# Nanobody edits against FliT

The target is the flagellar protein FliT from Laribacter hongkongensis.

Target sequence: MAMSEPVHELHSVLRQLEAWLNSSGEDVSQLEAALTRYSEQAALLADLLEQDSVPADQLSGLAELHQRVFALMQSRHADLAHQLSSERQVTRIQRAYGG

Starting nanobody, numbered sequentially: QVQLQESGGGLEQPGGSLRLSCATSGVTVPILAIGWYRQAPGKQRELVATFLGELPIRYADFVEGRFTISRDNAKNTVYLQMNGLRPEDTAVYYCHAILLDEEEDETLRYWGQGTQVTVSS

The two are predicted to dock like this:
């Protein structure tokens, strides 16, 4: 496999999140599903990184994509916090980074 | 020079609270992961909580909702808020960062010096 499975999945879900955040963003269930998938794959990647098991070249572009998604989430901070108030972890993330 | 400087450790009673800080400096490439590990005497170092990128994504099972990781990018600081402290939380707590140098295709790993947390039995 040319890319670790969590790296591939994180690229995919981050692009899904980016698309949702750039849209009108009315289907909250799509956002919640993407955030759940993100959390699952991010935890797997964190395990692999702790083990030094991911070649650096496979991580290319992931940091930039994370930064873009984070910037979009930050710009929609109040809307996301209200939309996701039932999701404690996601709400905590928004509060941690919200200005 | 990348540096991670922890602070905020100390002596506390069971049920008490502490907030650890990790100030970062000298970072010129993206931080891929940053968070907290701990090591008790005679034990292996273990993950406590971490960000992947800008999003907090993981807490160890033993945290059980008692700790919260956060960051303030304006201050280049990552925090660990520790509530409901127990004697088994006694350990040296280390900040750890993984940076990604895409130009050199290299991950760079940094540890802080550690800050002691002691919870009386």

All structures and binding outcomes here come from computation, not from experiment.

## Variant 1: Y59→D

What happens when CDR2 residue Y59 becomes aspartate?

Result: The variant ranks worse than the starting design. Y59 has no consistent contact with FliT, yet with aspartate the complex cannot be modelled reliably. The tyrosine may support the nanobody's own structure.

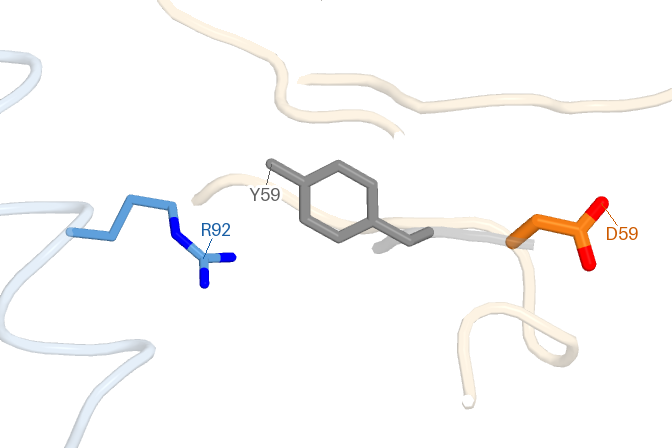
Y59→D, overlaid on the earlier pose, is shown with target R92 (old side chain gray, new orange, target blue). Dashes in these pictures mark polar contacts in a single prediction; some don't hold up in repeat predictions, and the text doesn't count them.

## Variant 2: L52→V

How does a shorter side chain fare at CDR2 position 52?

Result: Computed binding is about unchanged. Leucine rests against target A42 and L45, and valine against A42 and A46. Either aliphatic residue seems to suit this nonpolar helix face.

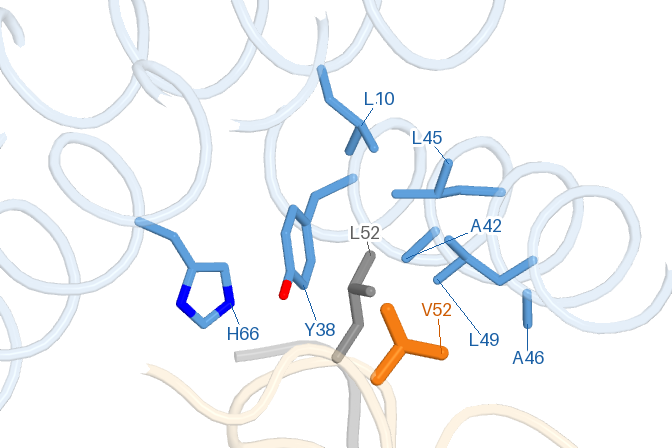
L52→V is shown with target A42, L45 and A46.

## Variant 3: T50→N

What does asparagine do at CDR2 position 50?

Result: The rank holds roughly steady. Threonine makes no lasting contact and asparagine only grazes target E50, so the interface changes little.

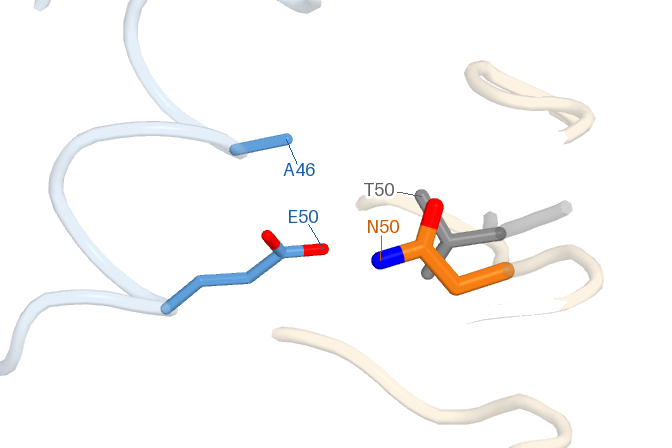
T50→N is shown with target A46 and E50.

## Variant 4: G53→T

What follows from giving CDR2 position 53 a side chain?

Result: The variant scores about level with the starting design. Glycine brushes target H66, while threonine sits against it. There appears to be room, but no clear reward for filling it.

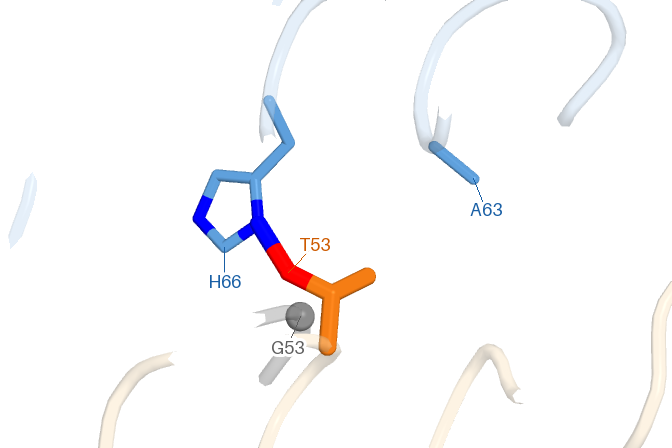
G53→T is shown with target A63 and H66.

## Variant 5: E54→F

How does trading a charge for an aromatic ring affect CDR2?

Result: Computed binding goes up sharply, and this becomes the working design. E54 contacts only target F70. F54 nestles among target L14, L17, L35, Y38, V69, F70 and M73, and its backbone hydrogen-bonds to target Y97. This largely hydrophobic pocket probably welcomes a nonpolar ring, whereas burying a carboxylate would mean stripping away its water.

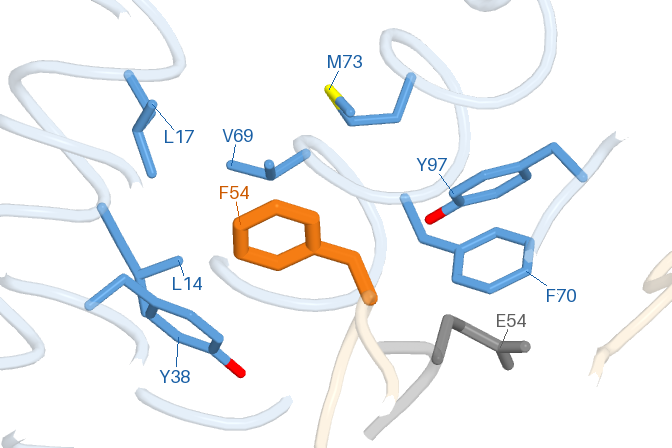
E54→F is shown with target L14, L17, Y38, V69, F70, M73 and Y97.

## Variant 6: D105→T

What if CDR3 position 105 loses its negative charge?

Result: The variant ranks lower than the working design. Aspartate lies against target D57, and threonine touches both A56 and D57. Removing a charge beside an acidic residue looks harmless, and the contacts do not explain the decline.

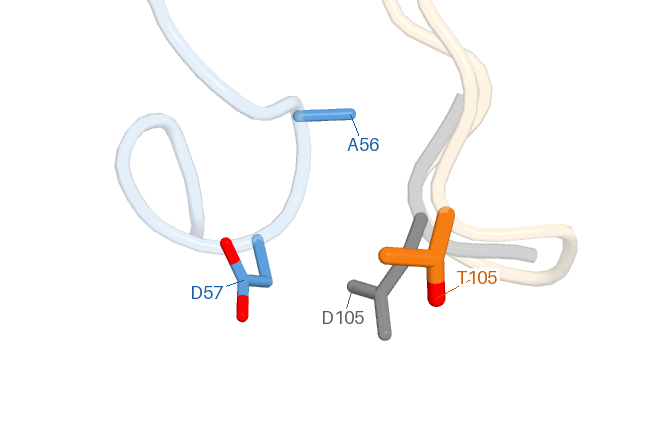
D105→T is shown with target A56 and D57.

## Variant 7: V29→F/F54→E

How does phenylalanine in CDR1 combine with glutamate at position 54?

Result: The pair scores far below the working design. Position 29 has no regular target contact with either side chain, while E54 gives up the pocket and the hydrogen bond, keeping only target F70. Variant 5 points to position 54 as the likely cause, though V29→F is not tested alone.

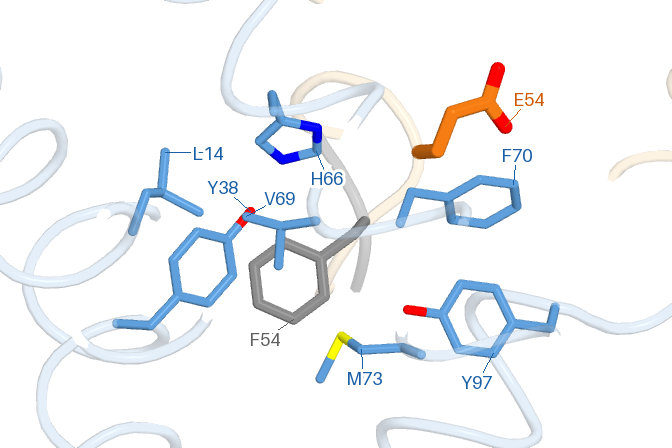
F54→E is shown with target Y38, V69, F70, M73 and Y97.

## Variant 8: F54→P

What does proline do at this CDR2 position?

Result: This edit is expected to reduce affinity greatly. The pocket contacts of F54 give way to an uncertain binding arrangement. Proline is nonpolar, but it is short, restricts the backbone and lacks an amide hydrogen, any of which could matter.

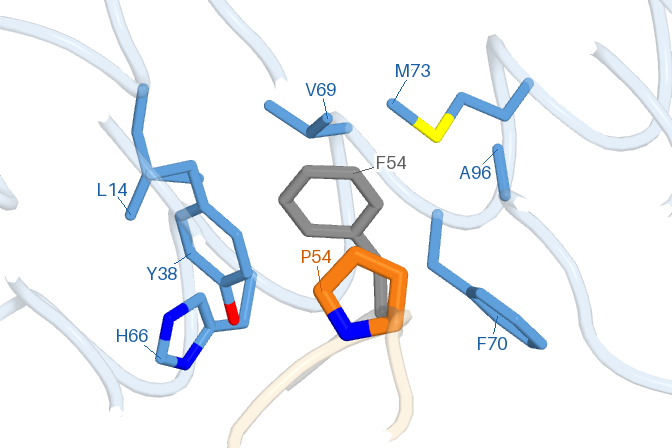
F54→P is shown with target L14, Y38, V69, F70 and M73.

## Variant 9: L52→K

How does lysine fare at CDR2 position 52?

Result: Computed binding goes down steeply. In the working design, L52 touches target L45, A46 and H66 and makes a backbone hydrogen bond to target Y38. With lysine, no dependable placement emerges. Since valine is tolerated in variant 2, a long, charged side chain on this mostly nonpolar surface is the likely problem.

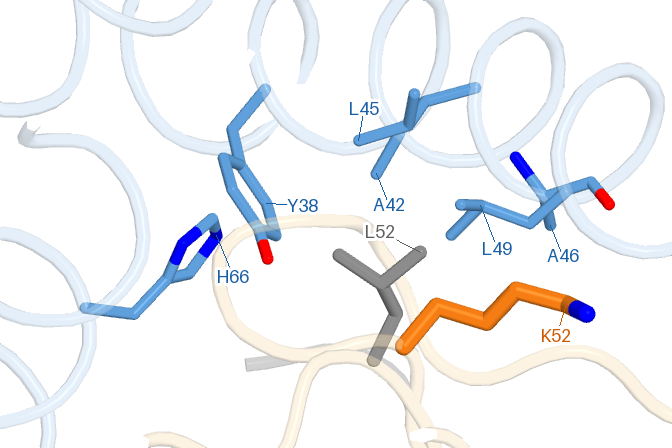
L52→K, overlaid on the earlier pose, is shown with target Y38, L45, A46 and H66.

## Variant 10: L55→F

What happens with an aromatic ring at CDR2 position 55?

Result: The variant ranks far worse. Leucine meets target Y38 and R92, and phenylalanine adds L35 and I93. However, binder F51, L52 and F54 lose touch with target F70, A46 and L17, respectively. The bulky ring may shift the loop, so reaching more residues need not mean a better fit.

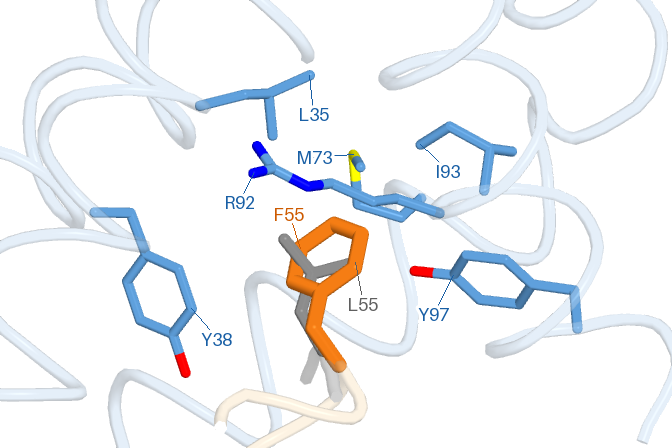
L55→F is shown with target L35, Y38, R92 and I93.

## Variant 11: I57→R

What does arginine do at CDR2 position 57?

Result: It scores far below the working design. Isoleucine leans on target A42, while the arginine variant has no trustworthy modelled position. Its length, or repulsion from nearby target R92 and R95, could be responsible.

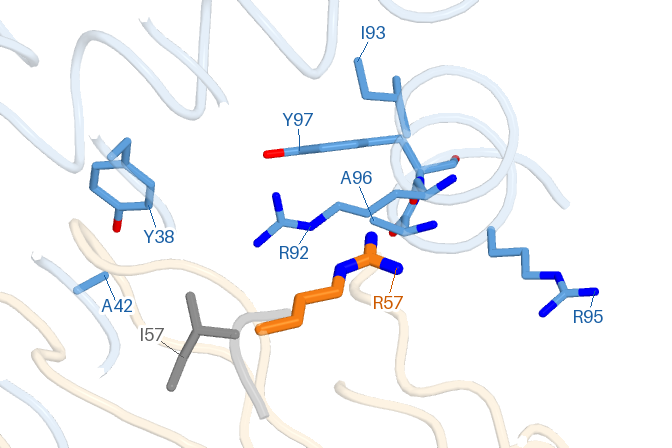
I57→R, overlaid on the earlier pose, is shown with target A42, R92 and R95.

## Variant 12: P30→Y/F54→I

How does tyrosine in CDR1 combine with isoleucine in CDR2?

Result: The pair ranks higher and becomes the working design. Y30 keeps proline's contacts with target A63 and Q67 and adds H66. I54 reaches less of the pocket than phenylalanine, but touches target Y38, V69 and F70 and forms backbone hydrogen bonds to Y38 and Y97. Binder framework residue T68 also gains a hydrogen bond to target R95. Neither edit is tested alone, so the credit cannot be divided.

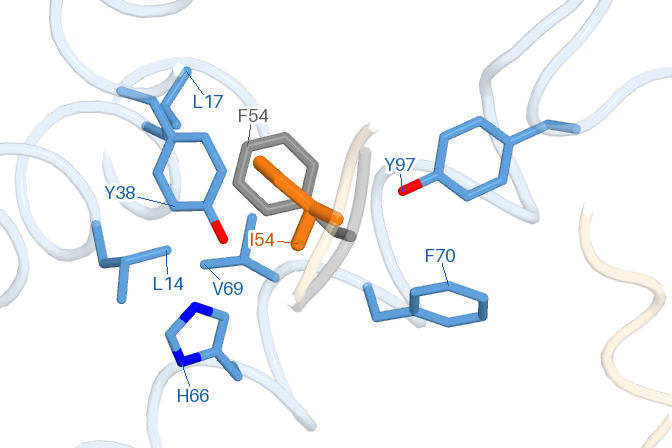
F54→I is shown with target Y38, V69, F70 and Y97.

## Variant 13: P56→Y

What follows when tyrosine replaces the proline in CDR2?

Result: This edit is expected to enhance affinity, and it joins the working design. Proline touches target A96 and makes a backbone hydrogen bond to R92. Tyrosine instead lies over target S39, A42 and A43, whose small side chains plausibly leave room for a flat ring. The loop's other contacts shift too, with binder L55 gaining target L35 and binder I54 losing target F70.

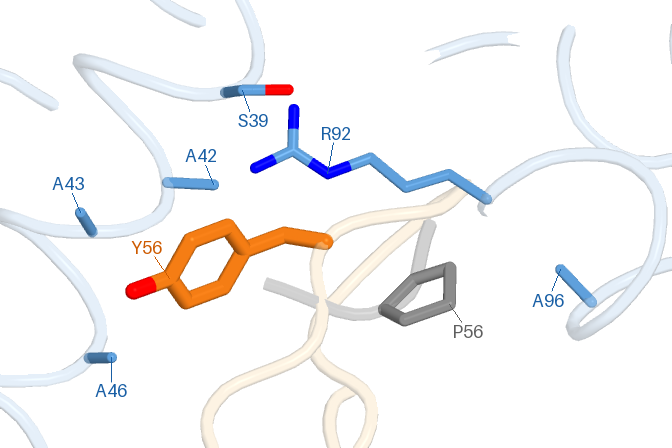
P56→Y is shown with target S39, A42, A43, R92 and A96.

## Variant 14: D105→V

How does valine fare at CDR3 position 105?

Result: Computed binding stays about the same. Valine keeps aspartate's contact with target D57 and adds A56. Threonine makes those contacts too, yet ranks lower on an earlier working design, so they say little about the outcome.

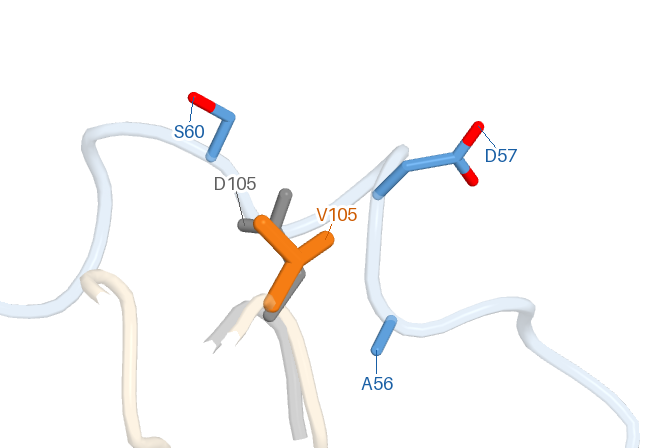
D105→V is shown with target A56, D57 and S60.

## Variant 15: L55→I

Does side-chain branching matter at CDR2 position 55?

Result: The variant ranks alongside the working design. Both isomers touch target L35, Y38 and R92. Taken with variant 10, this suggests that size matters more here than branching.

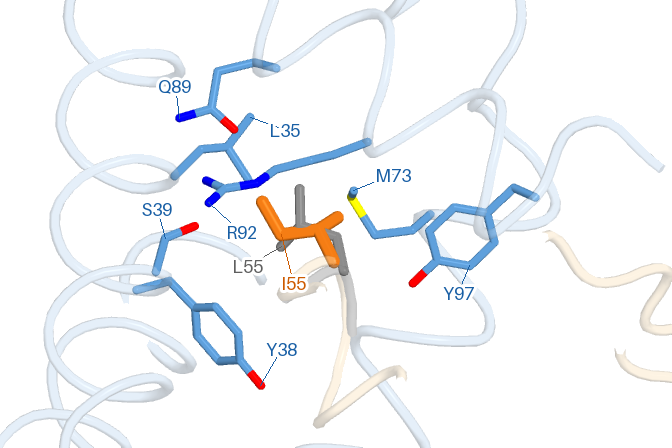
L55→I is shown with target L35, Y38 and R92.

## Variant 16: I54→E

What does glutamate do at CDR2 position 54 with Y30 and Y56 present?

Result: The variant ranks worse. I54 contacts target Y38 and V69, with backbone hydrogen bonds to Y38 and Y97, whereas E54 touches only F70. Binder F51 also loses target R95 and A96. Again, a carboxylate seems poorly suited to the hydrophobic pocket.

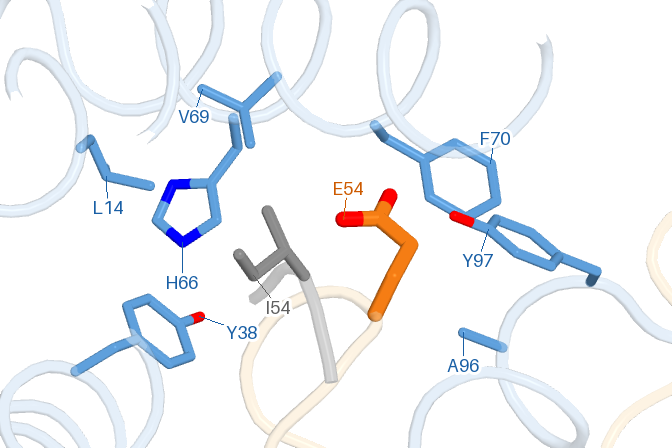
I54→E is shown with target Y38, V69, F70 and Y97.

## The final design

Variant 13 is the best overall and ranks far better than the start, with a confidently predicted interface. Its net edits are P30→Y/E54→I/P56→Y.

Final sequence: QVQLQESGGGLEQPGGSLRLSCATSGVTVYILAIGWYRQAPGKQRELVATFLGILYIRYADFVEGRFTISRDNAKNTVYLQMNGLRPEDTAVYYCHAILLDEEEDETLRYWGQGTQVTVSS

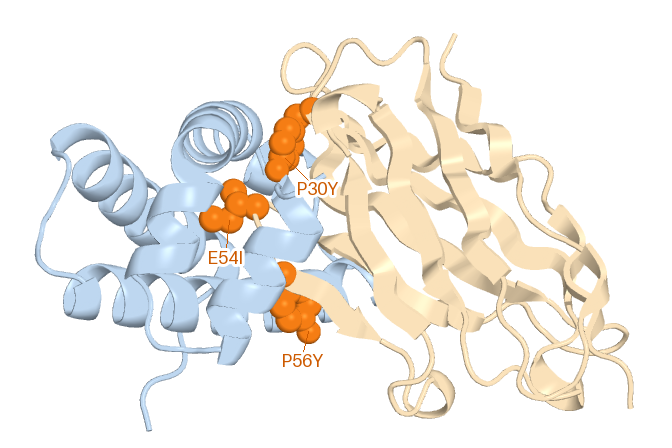
The final complex shows the target in pale blue, the binder in pale orange and the changed side chains as orange spheres.

## What FliT wants from a binder

The predictions favor an interface centred on a largely nonpolar CDR2. Binder position 54 does best with phenylalanine or isoleucine, facing the pocket around target Y38 and V69. Position 52 suits leucine or valine against the helix bearing target A42, and position 55 suits leucine or isoleucine beside target Y38 and R92. Tyrosine is favored at 56, over target S39, A42 and A43. In CDR1, Y30 lies against target A63, H66 and Q67, though its benefit is seen only together with I54.

Around this core, the final model has salt bridges from binder R58 to target D47 and E50, and from binder R109 to target D52. Binder L100 touches target L59 and A63, and framework residues R71 and N73 hydrogen-bond to the backbone of target A96. No variant tests these positions.

The predictions disfavor glutamate or proline at binder position 54, lysine at 52, phenylalanine at 55, arginine at 57, aspartate at 59 and threonine at 105.